Mutating a minibinder against a Variovorax AraC family regulator

The binder covered a patch of helix, loop and strand, rich in prolines, glycines and aromatic side chains, on an AraC family transcriptional regulator from an unclassified Variovorax. The target sequence may represent just one domain of that protein.

Target: MNPLRQHHHAVAVAGLSARTTNADEANPATGRIPALWGRFFGENVMGTTPHRDPAEMRNFGVYSNYESDAQGAFDVTAGVAVTEGATVQIEPGDYLVFEAHGPMPYAVVAAWAAAWQYFEAHPEIKRRYVSDFEAYTSPISATVHVGVD

Starting binder, 73 residues: SNSRARYIALMMIAYYLLQKLEEEGNDELKEQLAKLIQEASKGDPESIDKLIEFLIENFPDDPEFRESAKYLQ

Backbone model:
Amino acid sequence: MNPLRQHHHAVAVAGLSARTTNADEANPATGRIPALWGRFFGENVMGTTPHRDPAEMRNFGVYSNYESDAQGAFDVTAGVAVTEGATVQIEPGDYLVFEAHGPMPYAVVAAWAAAWQYFEAHPEIKRRYVSDFEAYTSPISATVHVGVD
Amino acid sequence: SNSRARYIALMMIAYYLLQKLEEEGNDELKEQLAKLIQEASKGDPESIDKLIEFLIENFPDDPEFRESAKYLQ
């Protein structure tokens, strides 16, 4: 995969959050991200979030508040774009963009795997570890955005 | 878990199809789907099966549903 480099402006997101590690997510017994999305749908975040931005209909998975790097803890927010009342912000800056095609969540898992492979092969490109995000366009189409210097 | 992943996939396709019905102006089918989504969001197997049956009956040729259906056992 040869990702595109794109500059993104800040996006204010409101939703449900959990704190986890990649080590915990590697084991279904300790992973928290699938349950977070289960709550997102079960609580109807899309329909009940106040001040939802009508111009941005995509759902977002936002990775933020990194303790350190990929080895440390981070927050994940399952949410929607808002004009007020954000619980997290997608930070402005440059991102490498990896496409996810196919049913979710399997497609975004594959896109993250492609991202990890890419960074391993290109050590000169530094991840920023401020925010990363998934933007879900359709049930079979999303993009994974990984913040870089 | 496998059942959690199928639930997520189901909810994503169901909400997507709800949006399509909104854009088409099909208020009666939209209201039926919205109710089924609300019930299925509780996670019980009967409500999930009813939602899946509704999607199969009403969107058999929708390309995104057909692709998602491979994972909705």

All structures and outcomes described here were computed, not measured.

At the start, the binder's first helix made most of the contacts, reaching from the target's Pro34 and Ala35 across Phe41 to Pro139. Its fourth helix rested against the target's Pro103, Tyr106 and Ile140. Each mutant was made from the best design so far, the baseline, and compared with it.

A9I scored about level with the starting design. In the first helix, Ala9 had only grazed the target's Met104, and the larger isoleucine merely brushed Pro103, Met104 and Tyr106. Elsewhere, the binder's Glu64 gained a hydrogen bond to the target's Ser138, while its Ala5 left Tyr106. The mutation was not kept.

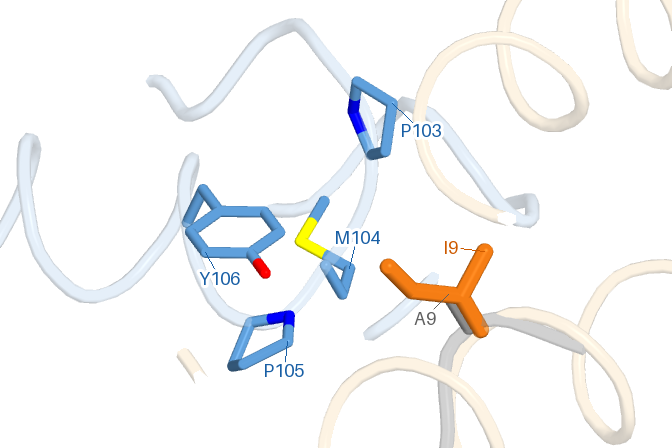
A9I beside the target's Pro103, Met104, Pro105 and Tyr106, with the old side chain in gray, the new one in orange and target residues in blue. The close-ups each come from a single predicted structure, whose polar contacts are dashed; the description keeps to bonds found in a majority of the models.

E67R was predicted to weaken binding. Glu67, in the fourth helix, had lain against the target's Ile140, and with arginine the binder could not be placed with confidence. A long, positive side chain may have suited this nonpolar spot poorly.

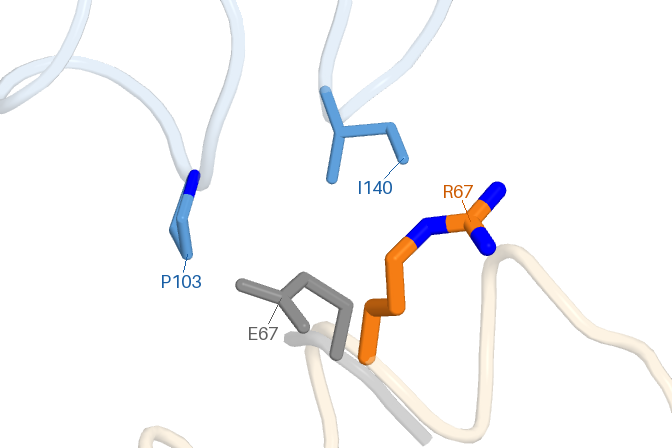
E67R near the target's Pro103 and Ile140.

M11F/E67N also scored below the baseline. It replaced the flexible Met11, which had touched the target's Phe41, with a rigid ring, and shortened the side chain next to Ile140. No reliable pose emerged to show which change mattered.

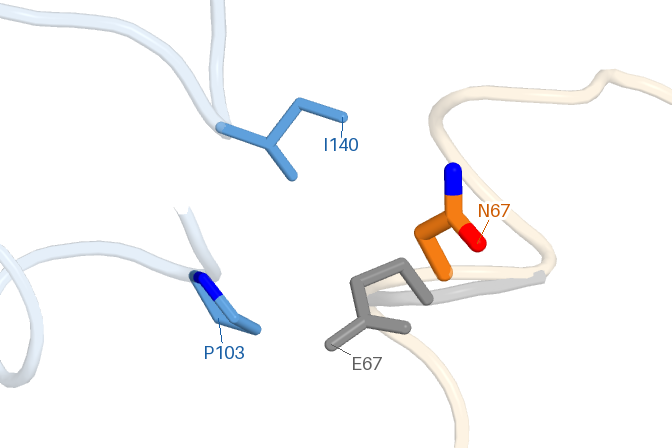
E67N with the target's Pro103 and Ile140.

R4H/Y15F/E67R was inferior by the score. The binder's Arg4 had rested on the target's Pro34 and Ala35, while Tyr15 had touched Phe41 and Met46 and hydrogen bonded to Asn44. Phenylalanine lacks the hydroxyl for such a bond, but the pose was uncertain, and E67R had already been unfavorable alone.

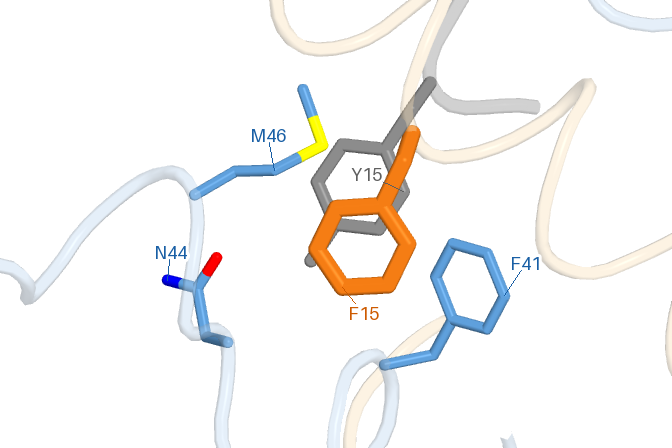
Y15F beside the target's Phe41, Asn44 and Met46.

With S41R, the modelled interaction got much stronger. The binder's Ser41, in the second helix, had scarcely reached the target's Phe41 and Gly42, whereas arginine lay against Gly42 and Asn44. Its length probably let the second helix join the interface. The binder's Ile8 also gained contacts with the target's Gly38 and Phe41, and Glu64 bonded to Ser138, although Ala5 and Tyr7 lost some packing. This mutant became the baseline.

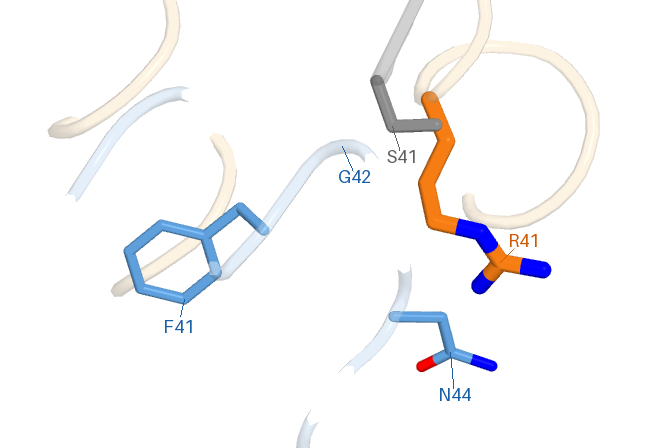
S41R alongside the target's Phe41, Gly42 and Asn44.

Y7W was predicted to be very harmful. In the new baseline, Tyr7 of the first helix made a hydrogen bond to the backbone of the target's Gly42. Tryptophan lay on Gly38 and Phe41 but did not make that bond. Even with extra contacts from the binder's Ile8 and Met12, a larger ring seemed a poor substitute for a well-placed hydroxyl.

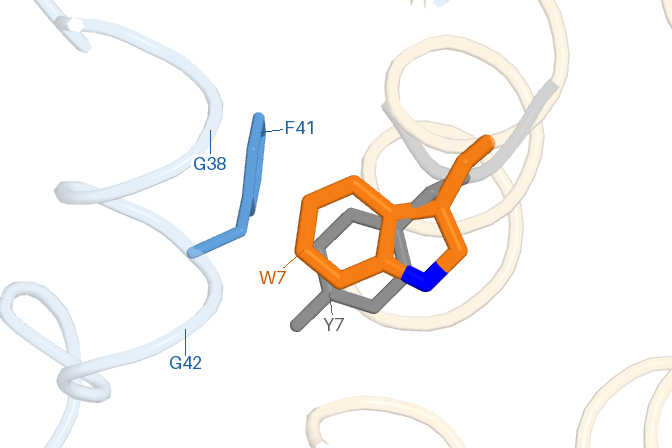
Y7W with the target's Gly38, Phe41 and Gly42.

R41Q/E67Y scored far below the baseline. The binder's Gln41 still touched the target's Gly42 and bonded to the backbone of Phe41, but lost arginine's contact with Asn44. Tyr67 added the target's Gly102 and Pro103 to the existing Ile140 contact, while the binder's Ile8 shifted from Gly38 and Phe41 to Pro34. Giving up the arginine was a plausible cause, though the mutations were not separated.

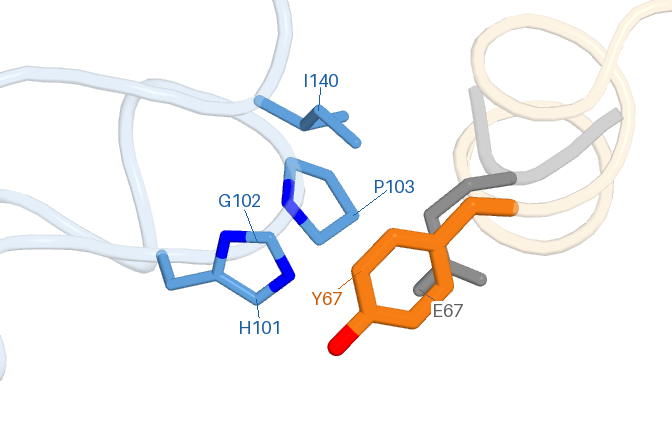
E67Y beside the target's His101, Gly102, Pro103 and Ile140.

R41Q/S68W/Y71K was predicted to weaken binding greatly. Besides replacing Arg41, it put a bulky tryptophan where the fourth helix had only skimmed the target's Pro139 and Ile140, and swapped the ring resting on Pro103 for a charged lysine. With no dependable pose, any of these could have contributed.

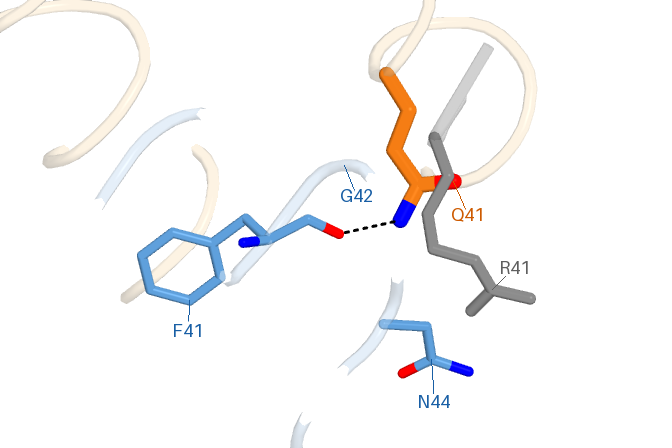
R41Q near the target's Phe41, Gly42 and Asn44.

For M12V/E67M, the modelled interaction got much weaker. The binder's Met12 had spanned the target's Phe41, Met104 and Pro139, and the shorter valine no longer reached Met104. Met67 kept the contact with Ile140. The binder's Ile8 again moved off Gly38 and Phe41, and Glu64 lost its bond to Ser138. Lost reach in the middle of the first helix was a likely, but unproven, explanation.

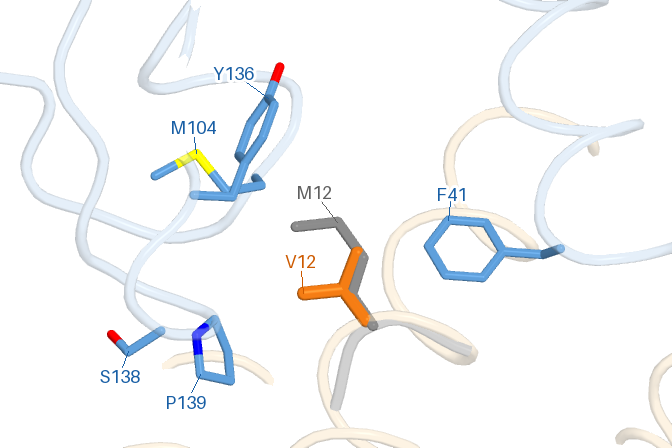
M12V among the target's Phe41, Met104, Tyr136, Ser138 and Pro139.

R4L/A9I/Y15L was superior by the score. Leu4 kept the contacts with the target's Pro34 and Ala35 without carrying a charge, and Ile9 now met Tyr106. Leu15 stayed on Phe41 but gave up Met46 and the hydrogen bond to Asn44. Meanwhile, the binder's Arg41 formed hydrogen bonds to the target's Asn44 and Phe41 backbone, perhaps taking over the tyrosine's polar role. The binder's Tyr7 gained Gly38 as Ile8 lost Gly38 and Phe41. No single mutation could be credited, and all three entered the baseline.

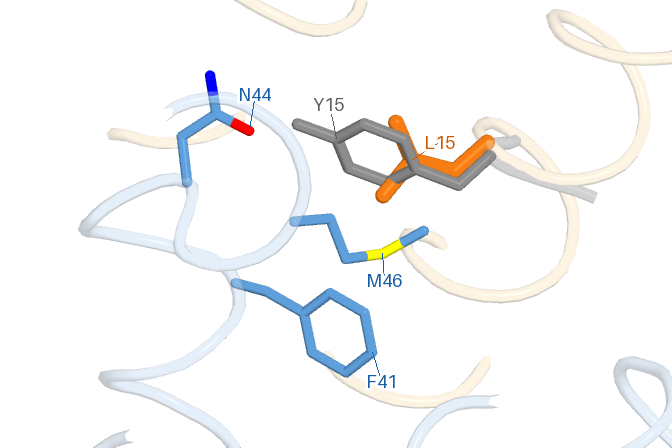
Y15L next to the target's Phe41, Asn44 and Met46.

A5I/I13F was predicted to be harmless, with no clear gain. Ala5 had hardly touched the target's Tyr106, whereas isoleucine reached Pro34 and Pro105, and Phe13 sat on Pro139 as Ile13 had. The binder's Ile9 gained Pro105, but Glu67 lost Ile140. The added bulk brought no net benefit, so the baseline stayed.

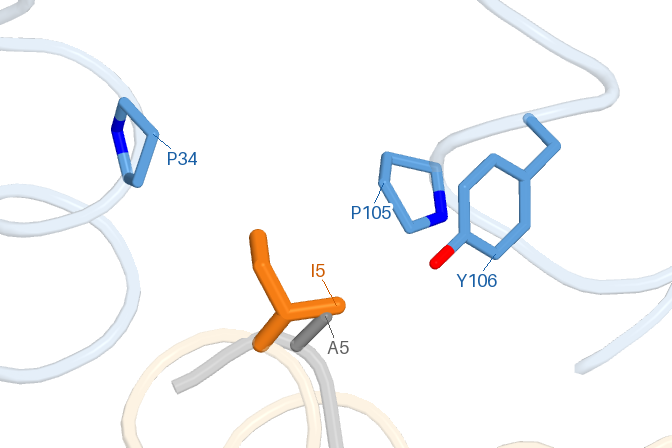
A5I with the target's Pro34, Pro105 and Tyr106.

Y7F/I9Q/Y16R was far inferior by the score. It removed the hydroxyl that had bonded to the target's Gly42, made the side chain against Tyr106 polar, and replaced the ring on Ser138 and Pro139 with a charged group. Each was a conceivable liability, and the uncertain pose could not distinguish them.

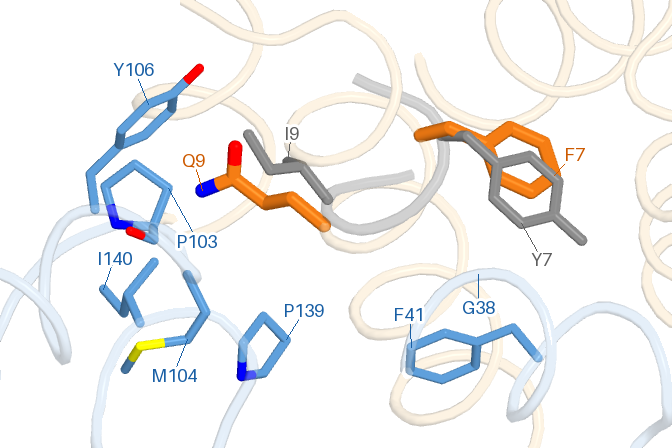
Y7F and I9Q, laid onto the earlier design's pose, with the target's Gly38, Phe41, Pro103, Met104, Tyr106, Pro139 and Ile140.

Y16K/R41F scored well below the baseline and gave no trustworthy pose. Lysine lacked the flat face that the binder's Tyr16 had offered to the target's Pro139. A phenylalanine side chain at binder position 41 could supply neither of arginine's hydrogen bonds, so both changes may have been costly.

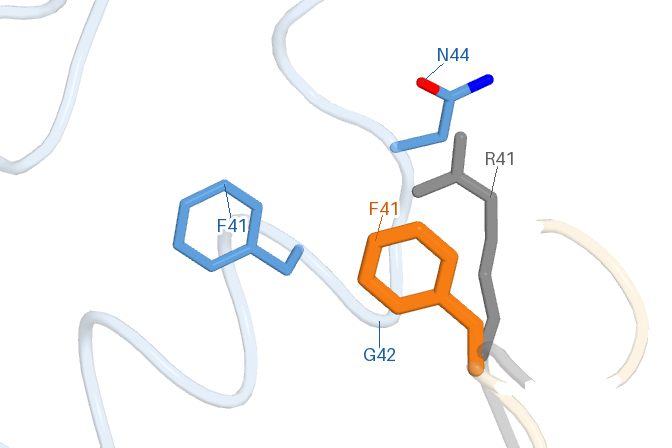
R41F, laid onto the earlier design's pose, near the target's Phe41, Gly42 and Asn44.

L4R/I9A/R41S was predicted to weaken binding sharply. It restored three starting residues, leaving only Y15L, and the binder's placement became uncertain. Positions 4 and 9 had touched the target's Pro34, Ala35 and Tyr106. With both Tyr15 and Arg41 absent, the binder also lacked either of the side chains that had bonded to the target's Asn44, which may have mattered.

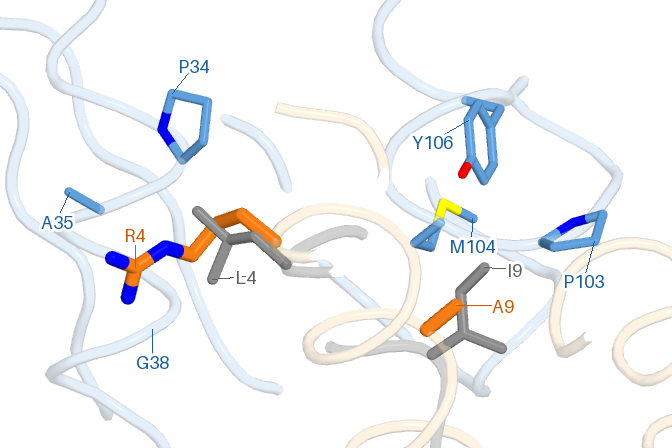
L4R and I9A with the target's Pro34, Ala35, Gly38, Pro103, Met104 and Tyr106.

E67F left the modelled interaction essentially unchanged and was not adopted. Like the earlier tyrosine, the ring extended the binder's contact from the target's Ile140 to Gly102 and Pro103. Position 67 therefore did not seem to need an acid. This also cast suspicion on glutamine in R41Q/E67Y, although the ring and the baseline differed.

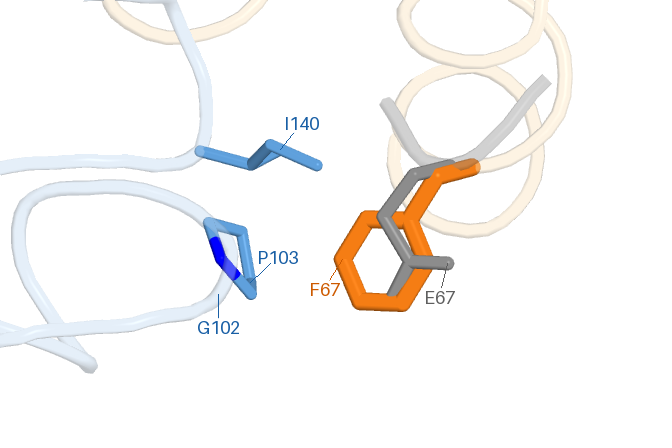
E67F against the target's Gly102, Pro103 and Ile140.

L4A/R41F was predicted to be strongly harmful. It trimmed the side chain covering the target's Pro34 and Ala35 and again removed the arginine that bonded to Asn44. No pose was convincing. Every replacement of the binder's Arg41 so far had come with a large drop, though always alongside other mutations.

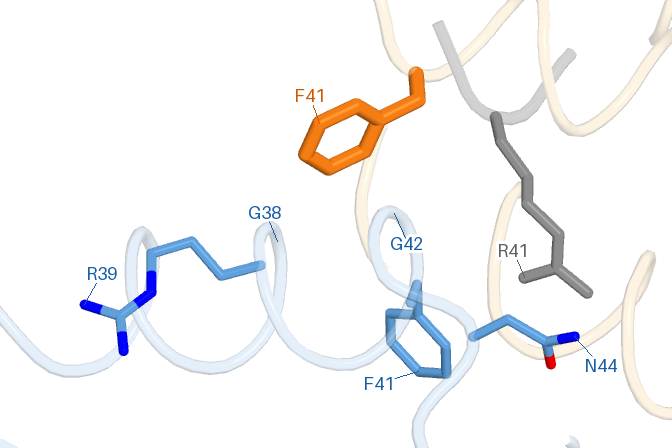
R41F beside the target's Gly38, Arg39, Phe41, Gly42 and Asn44.

L4V scored about the same as the baseline. Valine held on to the target's Pro34 but lost Ala35, and the binder's Glu64 lost its bond to Ser138. Neither contact appeared essential, and Leu4 was retained.

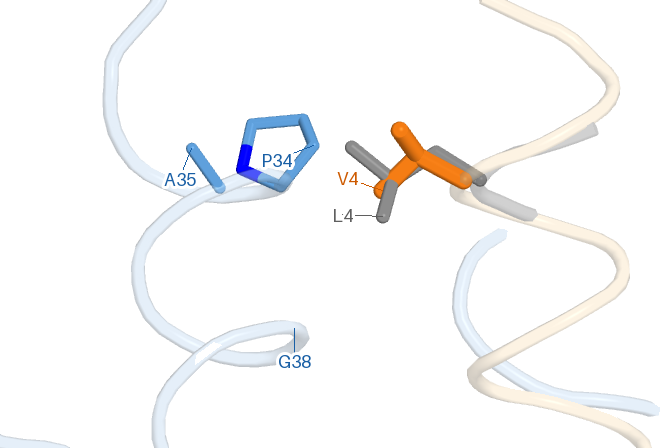
L4V near the target's Pro34, Ala35 and Gly38.

L4I/E64R fell far below the baseline by the score. Ile4 made no lasting contact where leucine had covered the target's Pro34 and Ala35. In the fourth helix, Arg64 lost both the bond to Ser138 and the packing on Ile140. Since valine had been tolerated at position 4, the charge reversal was the likelier cause, but it was not tested alone.

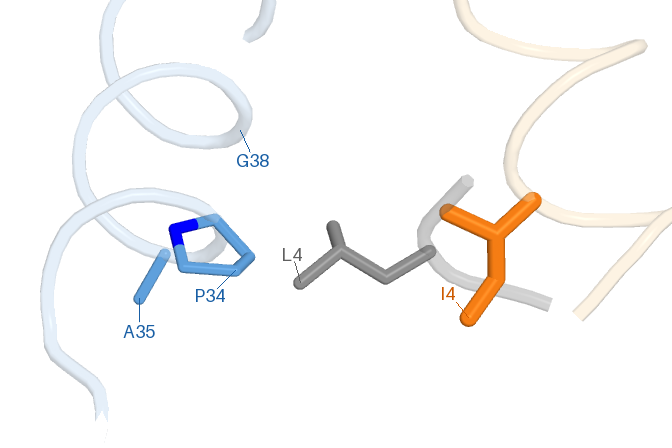
L4I with the target's Pro34, Ala35 and Gly38.

D62F/A69R was predicted to strengthen binding. Neither position 62, in a binder loop, nor position 69, in the fourth helix, touched the target consistently before or after. Elsewhere, the binder's Ile8 regained the target's Gly38 and Phe41, Ile9 reached Pro105, and Glu64 lost its bond to Ser138. The effect may have been indirect, as the mutated residues' contacts did not explain it. Both mutations were kept.

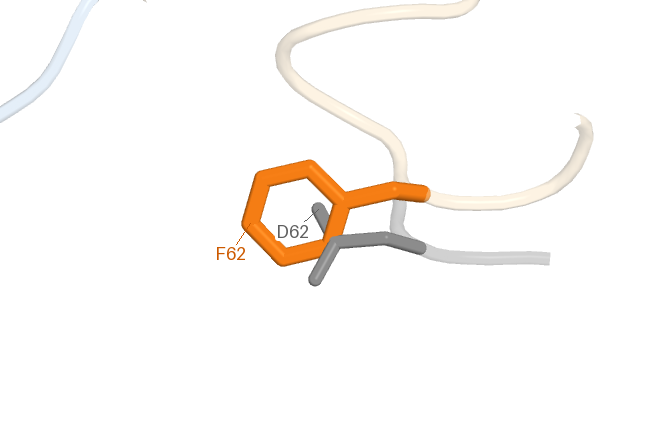
D62F, with no target residue close enough to be drawn.

That mutant was the best design overall. Carrying R4L/A9I/Y15L/S41R/D62F/A69R, it scored far above the start and had a confidently predicted interface.

Final binder: SNSLARYIILMMIALYLLQKLEEEGNDELKEQLAKLIQEARKGDPESIDKLIEFLIENFPDFPEFRESRKYLQ

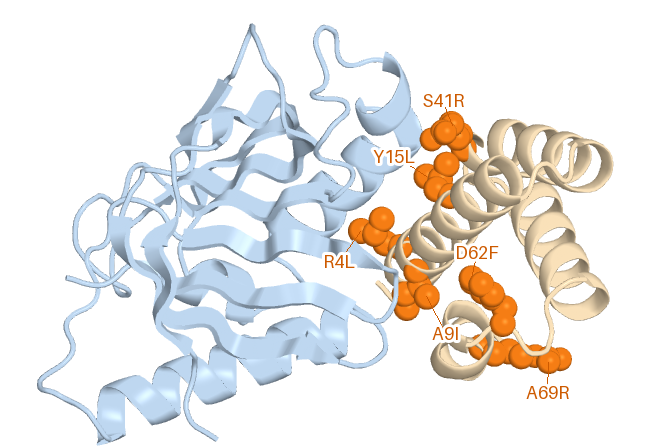
The final complex, with the target in pale blue, the binder in pale orange and side chains that differ from the start as orange spheres.

Against this target, the predictions favored a largely nonpolar first helix with well-placed hydrogen bond donors nearby. The binder's Ile8, Met11, Met12 and Leu15 gathered around the target's Phe41, with the long Met12 also reaching Met104 and Pro139. Leu4 or valine covered Pro34, Ile9 met Pro105, and Ile13 and Tyr16 lay on Pro139. The clearest preferences were for arginine at binder position 41, bonding to the target's Asn44 and Phe41 backbone, and tyrosine at position 7, bonding to the Gly42 backbone. From the fourth helix, Glu64 and Glu67 covered the target's Ile140, and Tyr71 covered Pro103 and Tyr106.

The predictions argued directly against tryptophan at binder position 7 and arginine at 67. Less certainly, because the mutations came in combinations, they disfavored replacing Arg41, shortening Met12, or putting positive charges at 16, 64 or 71. Extra bulk at 5 and 13, or a phenylalanine at 67, added contacts without a predicted gain.